The surface in question belongs to a PqqD family protein from Alteromonadaceae. It runs across strands rich in leucine, valine and tyrosine and onto a neighbouring helical region, and the binder that covers it is a nanobody of 122 residues.

Target sequence: MPNKPNAVKLAESALVQKVSEEMVILDVNNGQYYTLNEVAADMVELVRLGSSTDEIVNAICSQYDAKESEVEADLHALLATLLDKQLVYSVD

Starting nanobody: QVQLQESGGGLVQAGGSLRLSCAASGNDVSDSIMGWYRQAPGKEREFVASILNSGAIFYADSVKGRFTISRDNAKNTVYLQMNSLKPEDTAVYYCAVFPRGDIYGDDDDDYWGQGTQVTVSS

Co-folded model of the target and the binder:
């Protein structure tokens, strides 16, 4: 399984809403919800807008003055979790 | 250990309104998501609306603008105001409570009411 898929989309069952600086993702199939911190919320918002993984890394690095390798690792961990929960799917 | 009781269903003409209520009893549900699902004959259960204790609200696209969810945490009760009802809204409506989610959770321990029938005639 690749560490970083080229692009993903939110599953139709995954509803998202930003609350303050955090984000809630609700899986409507089972009622589970997840709270994402500010950085992860920004990453998922970019997924919603159709950004590729490379575009997400660049945007987050610019916004948070963060090292590319750290952002890539954080994005990979987030996407792996979302893929495992079937909250996103790969579209390449 | 949560018991859910729906009320407010019934028969209504298209274009009419109904207000569903669901009272939760048993364990404390103040940190839980409360919501509504529905199931029409021969169809899978579908999401309608949910509301978090923080006030964050989710709606299915099919009901946006017509249905309003709210909750009264003091009464452990969730409400669904259904306006501009259509025959397609005919279903058994289930109240549900979803305990605090764990991103690494291994089960779908949620609580469901017995359902209340909503029938919309043309």
């Amino acid at each position: 399984m690749p560490n970083k898929p080229n692009a993903v989309k939110l599953a139709e069952s995954a509803l998202v809403q930003k609350v303050s600086e955090e984000m809630v993702i609700l899986d409507v199939n089972n009622g589970q919800y997840y709270t994402l911190n500010e950085v992860a919320a920004d990453m998922v918002e970019l997924v919603r807008l159709g950004s590729s993984t490379d575009e997400i890394v660049n945007a987050i690095c610019s916004q948070y003055d963060a090292k590319e390798s750290e952002v890539e690792a954080d994005l990979h961990a987030l996407l792996a979790t979302l893929l495992d929960k079937q909250l996103v799917y790969s579209v390449d | 250990q949560v018991q859910l009781q729906e009320s407010g269903g019934g028969l209504v003409q298209a274009g009419g309104s109904l207000r569903l209520s669901c009272a939760a009893s048993g364990n404390d549900v103040s940190d839980s998501i409360m919501g509504w699902y529905r199931q029409a004959p021969g169809k899978e259960r579908e999401f309608v609306a949910s509301i978090l204790n923080s006030g964050a609200i989710f709606y299915a696209d099919s009901v946006k603008g017509r249905f309003t969810i709210s909750r009264d945490n003091a009464k452990n009760t969730v409400y669904l105001q259904m306006n501009s009802l259509k025959p397609e809204d005919t279903a058994v409506y289930y109240c549900a409570v979803f305990p605090r989610g764990d991103i690494y959770g291994d089960d779908d321990d949620d609580y469901w009411g017995q359902g209340t029938q909503v029938t919309v005639s043309s």

Every structure and effect described here comes from a computational model, with nothing measured. Residues are numbered sequentially along each chain, not by an antibody scheme. All substitutions are in the binder, and each variant is built on and compared with the incumbent, the best design so far.

## Variant 1: position 100

The starting nanobody has no reliable placement on the target, so we cannot say what its residues touch. Is methionine in place of Arg100, in CDR3, something we would regret ordering?

Prediction: Not really; binding is about unchanged. The placement remains uncertain, and we keep the starting design.

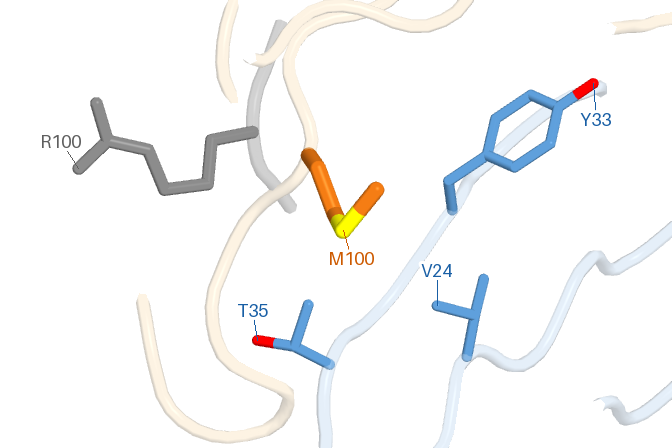
Methionine (orange) in place of Arg100 (gray), with target Val24, Tyr33 and Thr35 (blue) and the old binder overlaid on the new pose. Each close-up shows one of several predicted models, with close polar atoms joined by dashes; the discussion ignores those that don't recur across predictions.

## Variant 2: CDR2 and CDR3

Take glutamine in place of Phe58 in CDR2, with serine for Gly101 and tyrosines for Asp102 and Asp107 in CDR3. Would these make the binder better?

Prediction: Probably not; it looks worse. Neither design settles into a position that could tell us why.

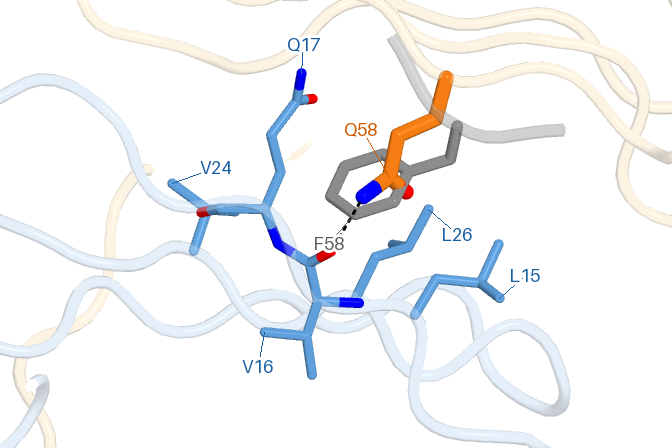
Glutamine in place of Phe58, with target Leu15, Val16, Gln17, Val24 and Leu26.

## Variant 3: positions 102, 104 and 108

Will the target be bound less tightly with tryptophan in place of Asp102 and glutamines in place of Tyr104 and Asp108?

Prediction: Yes, less tightly. CDR3 sheds negative charge without finding a definite place on the target.

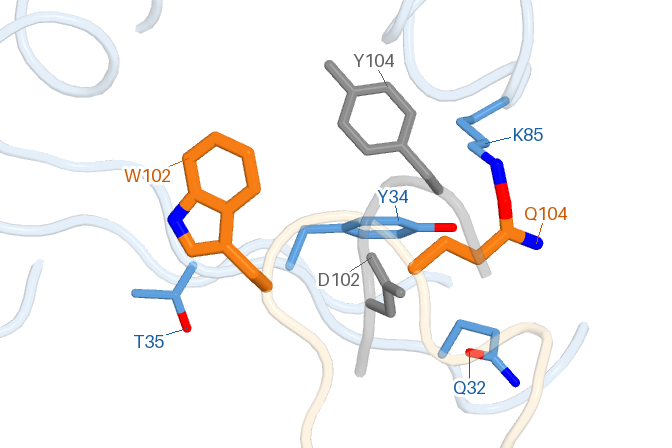
Glutamine for Tyr104 and tryptophan for Asp102, with target Gln32, Tyr34, Thr35 and Lys85, old binder overlaid.

## Variant 4: positions 57, 58 and 105

Would phenylalanine in place of Ile57, with leucines in place of Phe58 and Gly105, raise or lower binding relative to the incumbent?

Prediction: Lower it, most likely. All the new side chains are hydrophobic, but no dependable contacts explain the loss.

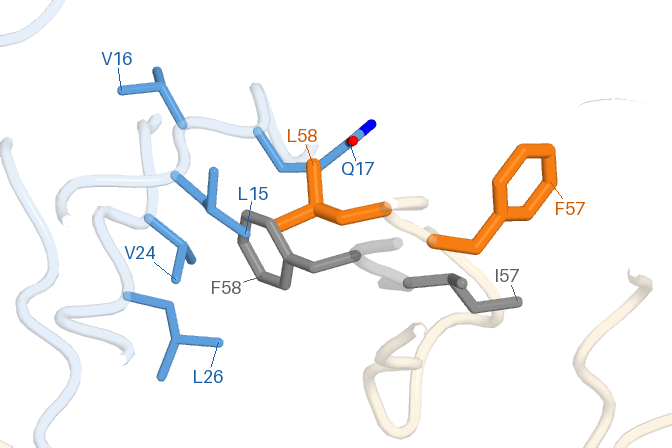
Leucine for Phe58 and phenylalanine for Ile57, with target Leu15, Gln17, Val24 and Leu26.

## Variant 5: all three CDRs

Consider lysine in place of Ile33, isoleucine for Ser50, threonine for Gly101 and serine for Asp107. Would we regret this order?

Prediction: Probably; binding gets worse. The blame cannot be pinned on any one substitution.

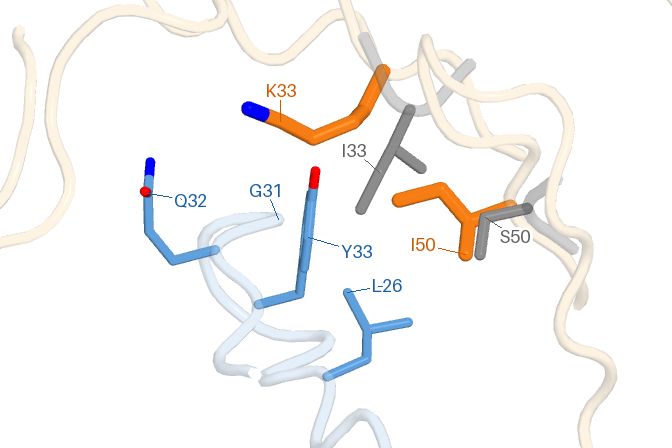
Lysine for Ile33 and isoleucine for Ser50, with target Leu26, Gly31, Gln32 and Tyr33.

## Variant 6: moving glycines

Would glycines in place of Tyr59 and Asp102, leucine for Phe98 and valine for Gly101 make a better binder?

Prediction: Probably not; it looks worse. Moving glycines changes where a backbone can bend, though we cannot tell whether that matters here.

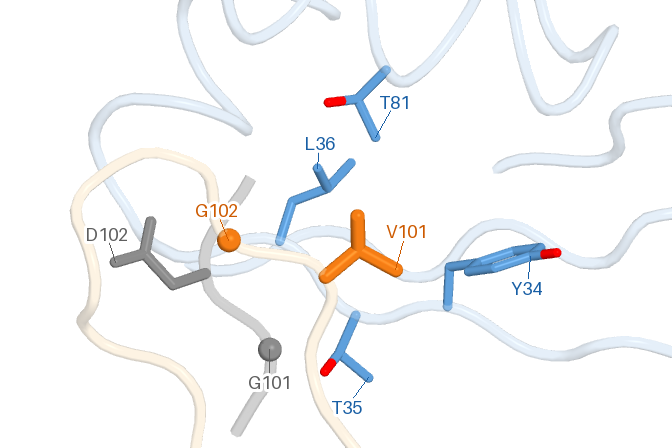
Valine for Gly101 and glycine for Asp102, with target Tyr34, Thr35, Leu36 and Thr81, old binder overlaid.

## Variant 7: positions 50, 104 and 108

Will the target be held less tightly with arginine in place of Ser50, isoleucine for Tyr104 and threonine for Asp108?

Prediction: Yes, less tightly. The modelled complex is too uncertain to supply a reason.

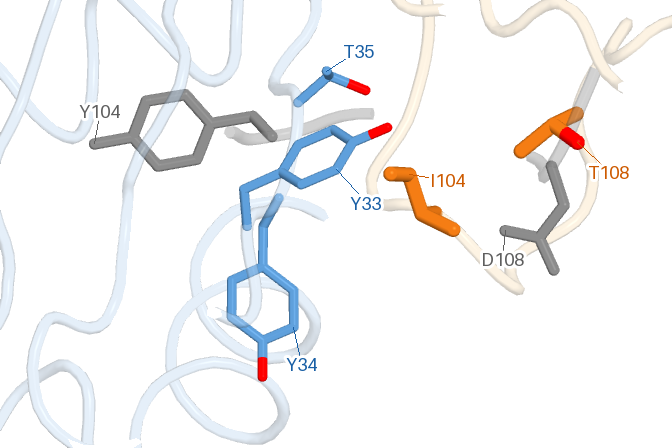
Isoleucine for Tyr104 and threonine for Asp108, with target Tyr33, Tyr34 and Thr35, old binder overlaid.

## Variant 8: positions 33, 58, 103 and 105

Now put valine in place of Ile33, asparagine for Phe58, glutamate for Ile103 and tryptophan for Gly105. Should binding rise or fall?

Prediction: Fall, most likely. Again there is no trustworthy interface to read, and the starting design remains the incumbent.

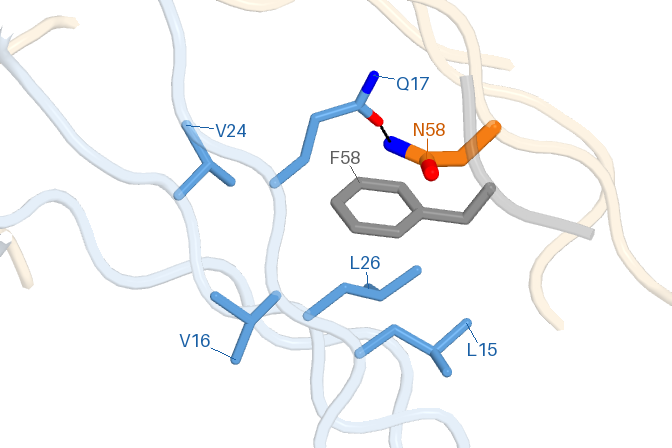
Asparagine in place of Phe58, with target Leu15, Val16, Gln17, Val24 and Leu26.

## Variant 9: position 52

Is lysine in place of Leu52, in CDR2, a substitution we would regret?

Prediction: No, it improves binding. The nanobody now takes a definite position, with Lys52 forming a salt bridge to target Glu22 and resting against target Tyr33. Pairing the charges plausibly helps fix one orientation. This becomes the incumbent.

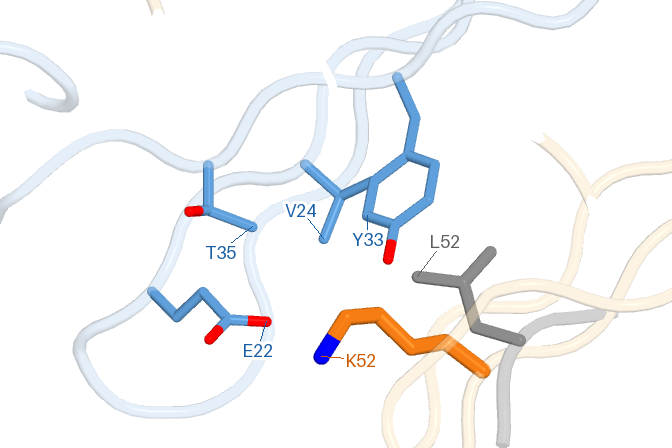
Lysine in place of Leu52, with target Glu22, Val24, Tyr33 and Thr35.

## Variant 10: positions 33, 57 and 104

The binder's Ile33 lies against target Tyr33, Ile57 makes a backbone hydrogen bond to target Gln17, and Tyr104 grazes target Leu78 and Thr81. Would valine in place of Ile33, tryptophan for Ile57 and histidine for Tyr104 improve the binder?

Prediction: Probably not; it looks far worse. The defined placement is lost. Smaller side chains at 33 and 104 may leave gaps, or tryptophan may crowd position 57.

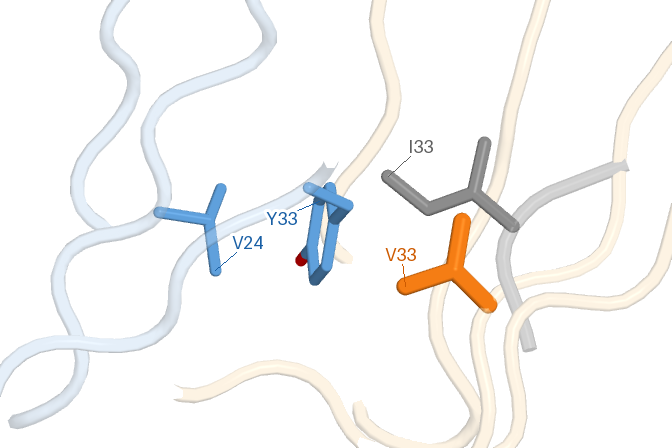
Valine in place of Ile33, with target Val24 and Tyr33.

## Variant 11: position 100 again

Arg100 makes a backbone hydrogen bond to target Gln32, leans on target Tyr33 and hydrogen-bonds to target Thr35. Will binding be less tight with methionine in place of Arg100?

Prediction: Yes, far less tight, and the orientation becomes uncertain. Methionine lacks arginine's polar tip, on which this arrangement may depend. The same substitution is about neutral in the starting design, which has no settled interface to lose.

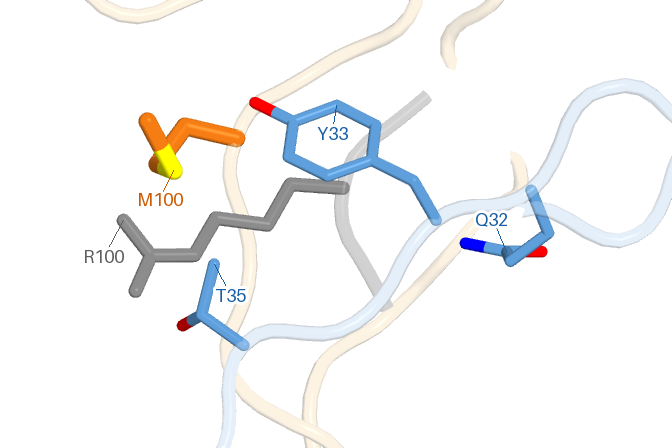
Methionine for Arg100, overlaid on the earlier pose, with target Gln32, Tyr33 and Thr35.

## Variant 12: positions 50, 58, 99 and 102

Phe58 covers target Leu15, Val16, Gln17, Val24 and Leu26, while Pro99 meets target Gly31 and Gln32 and pairs backbones with target Tyr33. Ser50 only brushes target Leu26, and Asp102 target Tyr34 and Lys85. Would arginines in place of Ser50 and Pro99, serine for Phe58 and asparagine for Asp102 raise or lower binding?

Prediction: Lower it sharply, most likely. No reliable placement survives. Taking an aromatic ring off a hydrophobic patch is a plausible cause, as is the bulk of the arginines.

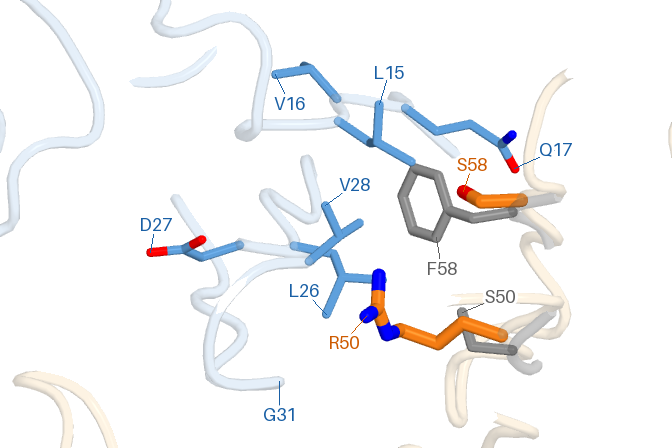
Serine for Phe58 and arginine for Ser50, overlaid on the earlier pose, with target Leu15, Gln17, Leu26 and Val28.

## Variant 13: small side chains

Ser32 skims target Tyr33, Ser50 target Leu26, and Gly55 target Gln17 and Val19. Would we regret isoleucines in place of Ser32 and Ser50, with serine for Gly55?

Prediction: Probably; binding gets much worse, and the complex loses definition. Such light contacts explain little, though these positions may have no room for larger residues.

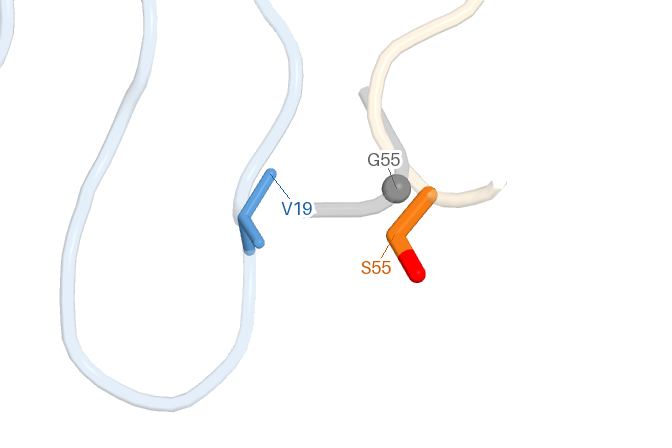
Serine in place of Gly55, with target Val19.

## Variant 14: positions 52 and 99 to 101

Lys52 holds its salt bridge to target Glu22. Pro99, Arg100 and Gly101 run along the target strand around Tyr33, with the proline and glycine bonded to that residue's backbone. Would leucine in place of Lys52, glutamine for Pro99, methionine for Arg100 and valine for Gly101 make the binder better?

Prediction: Probably, yes, and by a large margin. All four substitutions carry forward.

Leu52 and Met100 both lie against target Val24 and Tyr33, and the methionine also reaches target Thr35. Gln99 hardly makes contact. Val101 pairs backbones with target Tyr33 and Thr35 and rests on target Tyr34. Elsewhere, Ile103 gains backbone pairing with target Thr35, while target Tyr33 gains a hydrogen bond from Ser50 and contact with Phe58. The salt bridge goes, as do the hydrogen bonds from Ser54 to target Glu22 and from Tyr37 to target Gly31, and Ala56's contact with target Val24.

Longer strand pairing and hydrophobic burial probably outweigh those losses. Notice that Leu52 with Met100 is simply variant 1, so the gain needs Gln99, Val101 or both. Yet Val101 also appears in the unsuccessful variant 6, which suggests that its neighbours matter.

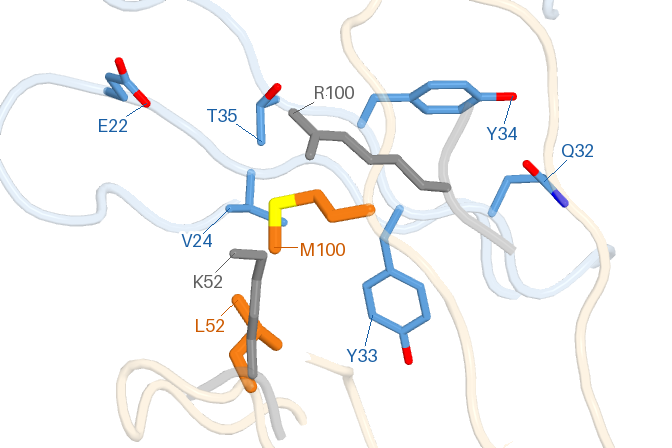
Methionine for Arg100 and leucine for Lys52, with target Glu22, Val24, Tyr33 and Thr35.

## Variant 15: positions 33, 50, 103 and 104

Ile33 and Ser50 both touch target Tyr33, the serine with a hydrogen bond. Ile103 nestles among target Tyr34, Leu36, Leu82 and Lys85. Tyr104 lies on target Leu78 and Thr81, hydrogen-bonding to that leucine's backbone. Will the grip loosen with phenylalanine in place of Ile33, tryptophan for Ser50, leucine for Ile103 and isoleucine for Tyr104?

Prediction: Yes, greatly, so the incumbent stays. The nanobody no longer has a clear position. Large rings may crowd target Tyr33, and isoleucine cannot offer tyrosine's hydroxyl, but these causes are not separated.

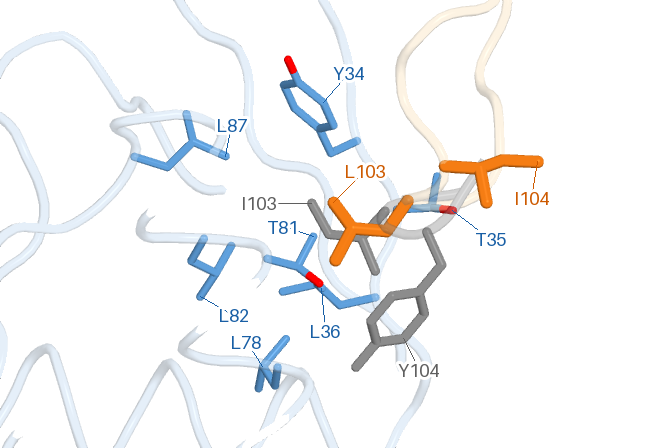
Leucine for Ile103 and isoleucine for Tyr104, with target Tyr34, Leu36, Leu78, Thr81 and Leu82.

## Variant 16: positions 59, 108 and 110

Tyr59 makes glancing contact with target Leu15, Asp108 with target Gln32, and Asp110 with target Asn30. Would histidine in place of Tyr59, glutamate for Asp108 and alanine for Asp110 raise or lower binding?

Prediction: Raise it greatly, most likely, making this the incumbent. His59 still only grazes target Leu15, Glu108 makes a backbone hydrogen bond to target Gln32, and Ala110 has no consistent partner. Asp107 now settles against target Tyr34, while Leu52 leaves target Tyr33. CDR3 may sit better, but these modest shifts do not fully explain so large a gain.

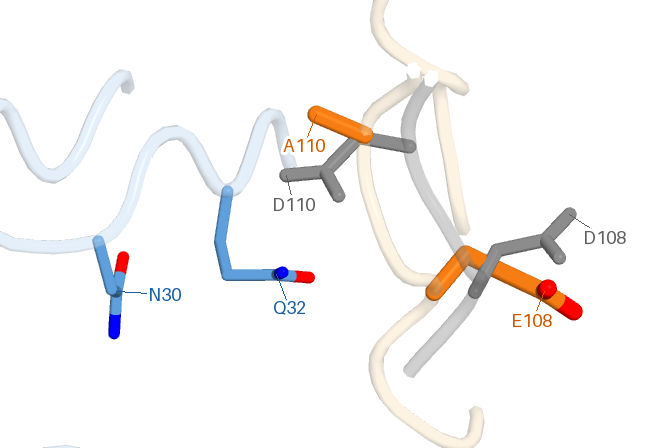
Glutamate for Asp108 and alanine for Asp110, with target Asn30 and Gln32.

## What does this target want?

Variant 16 is the best design overall, predicted to bind far better than the start. It differs from that sequence by His59, Gln99, Met100, Val101, Glu108 and Ala110.

Final sequence: QVQLQESGGGLVQAGGSLRLSCAASGNDVSDSIMGWYRQAPGKEREFVASILNSGAIFHADSVKGRFTISRDNAKNTVYLQMNSLKPEDTAVYYCAVFQMVDIYGDDEDAYWGQGTQVTVSS

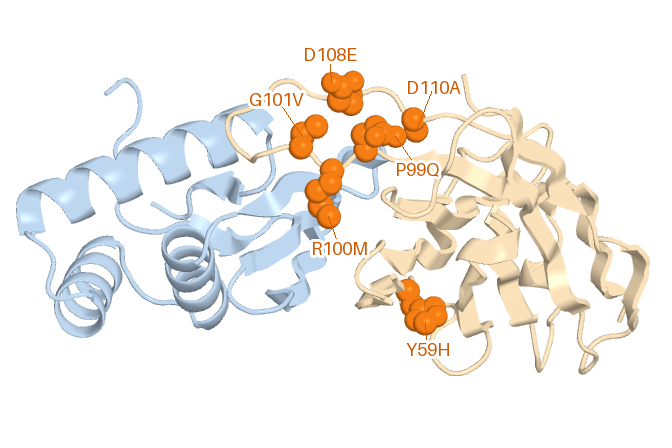
The whole final complex, with the target pale blue, the binder pale orange and side chains that differ from the start as orange spheres.

The predictions favour a CDR3 that pairs with the target's strand from Tyr33 to Thr35 through the backbones of Val101 and Ile103, with hydrophobic side chains at 100, 101 and 103. Toward the helix, they favour an aromatic hydrogen-bond donor at 104 and an acid at 107, which forms a salt bridge with target Lys85. Glu108 adds its backbone bond to target Gln32.

Across the strands, the favoured cover is largely nonpolar: Phe58 and framework Phe47 over target Leu15 and Leu26, and Leu52 on target Val24. The binder's Ile33, Phe58, Phe98, Met100 and small, polar Ser50 surround target Tyr33. Most of these preferences are inferred from modelled contacts and grouped substitutions.

The predictions argue against bulk at 50 and against replacing Phe58, Ile33 or Tyr104, since every variant doing so fares worse, though always alongside other changes. They also favour treating positions 52 and 99 to 101 as a unit: Lys52 appears to need Arg100, while the arrangement with stronger computed binding joins Leu52 to Gln99, Met100 and Val101.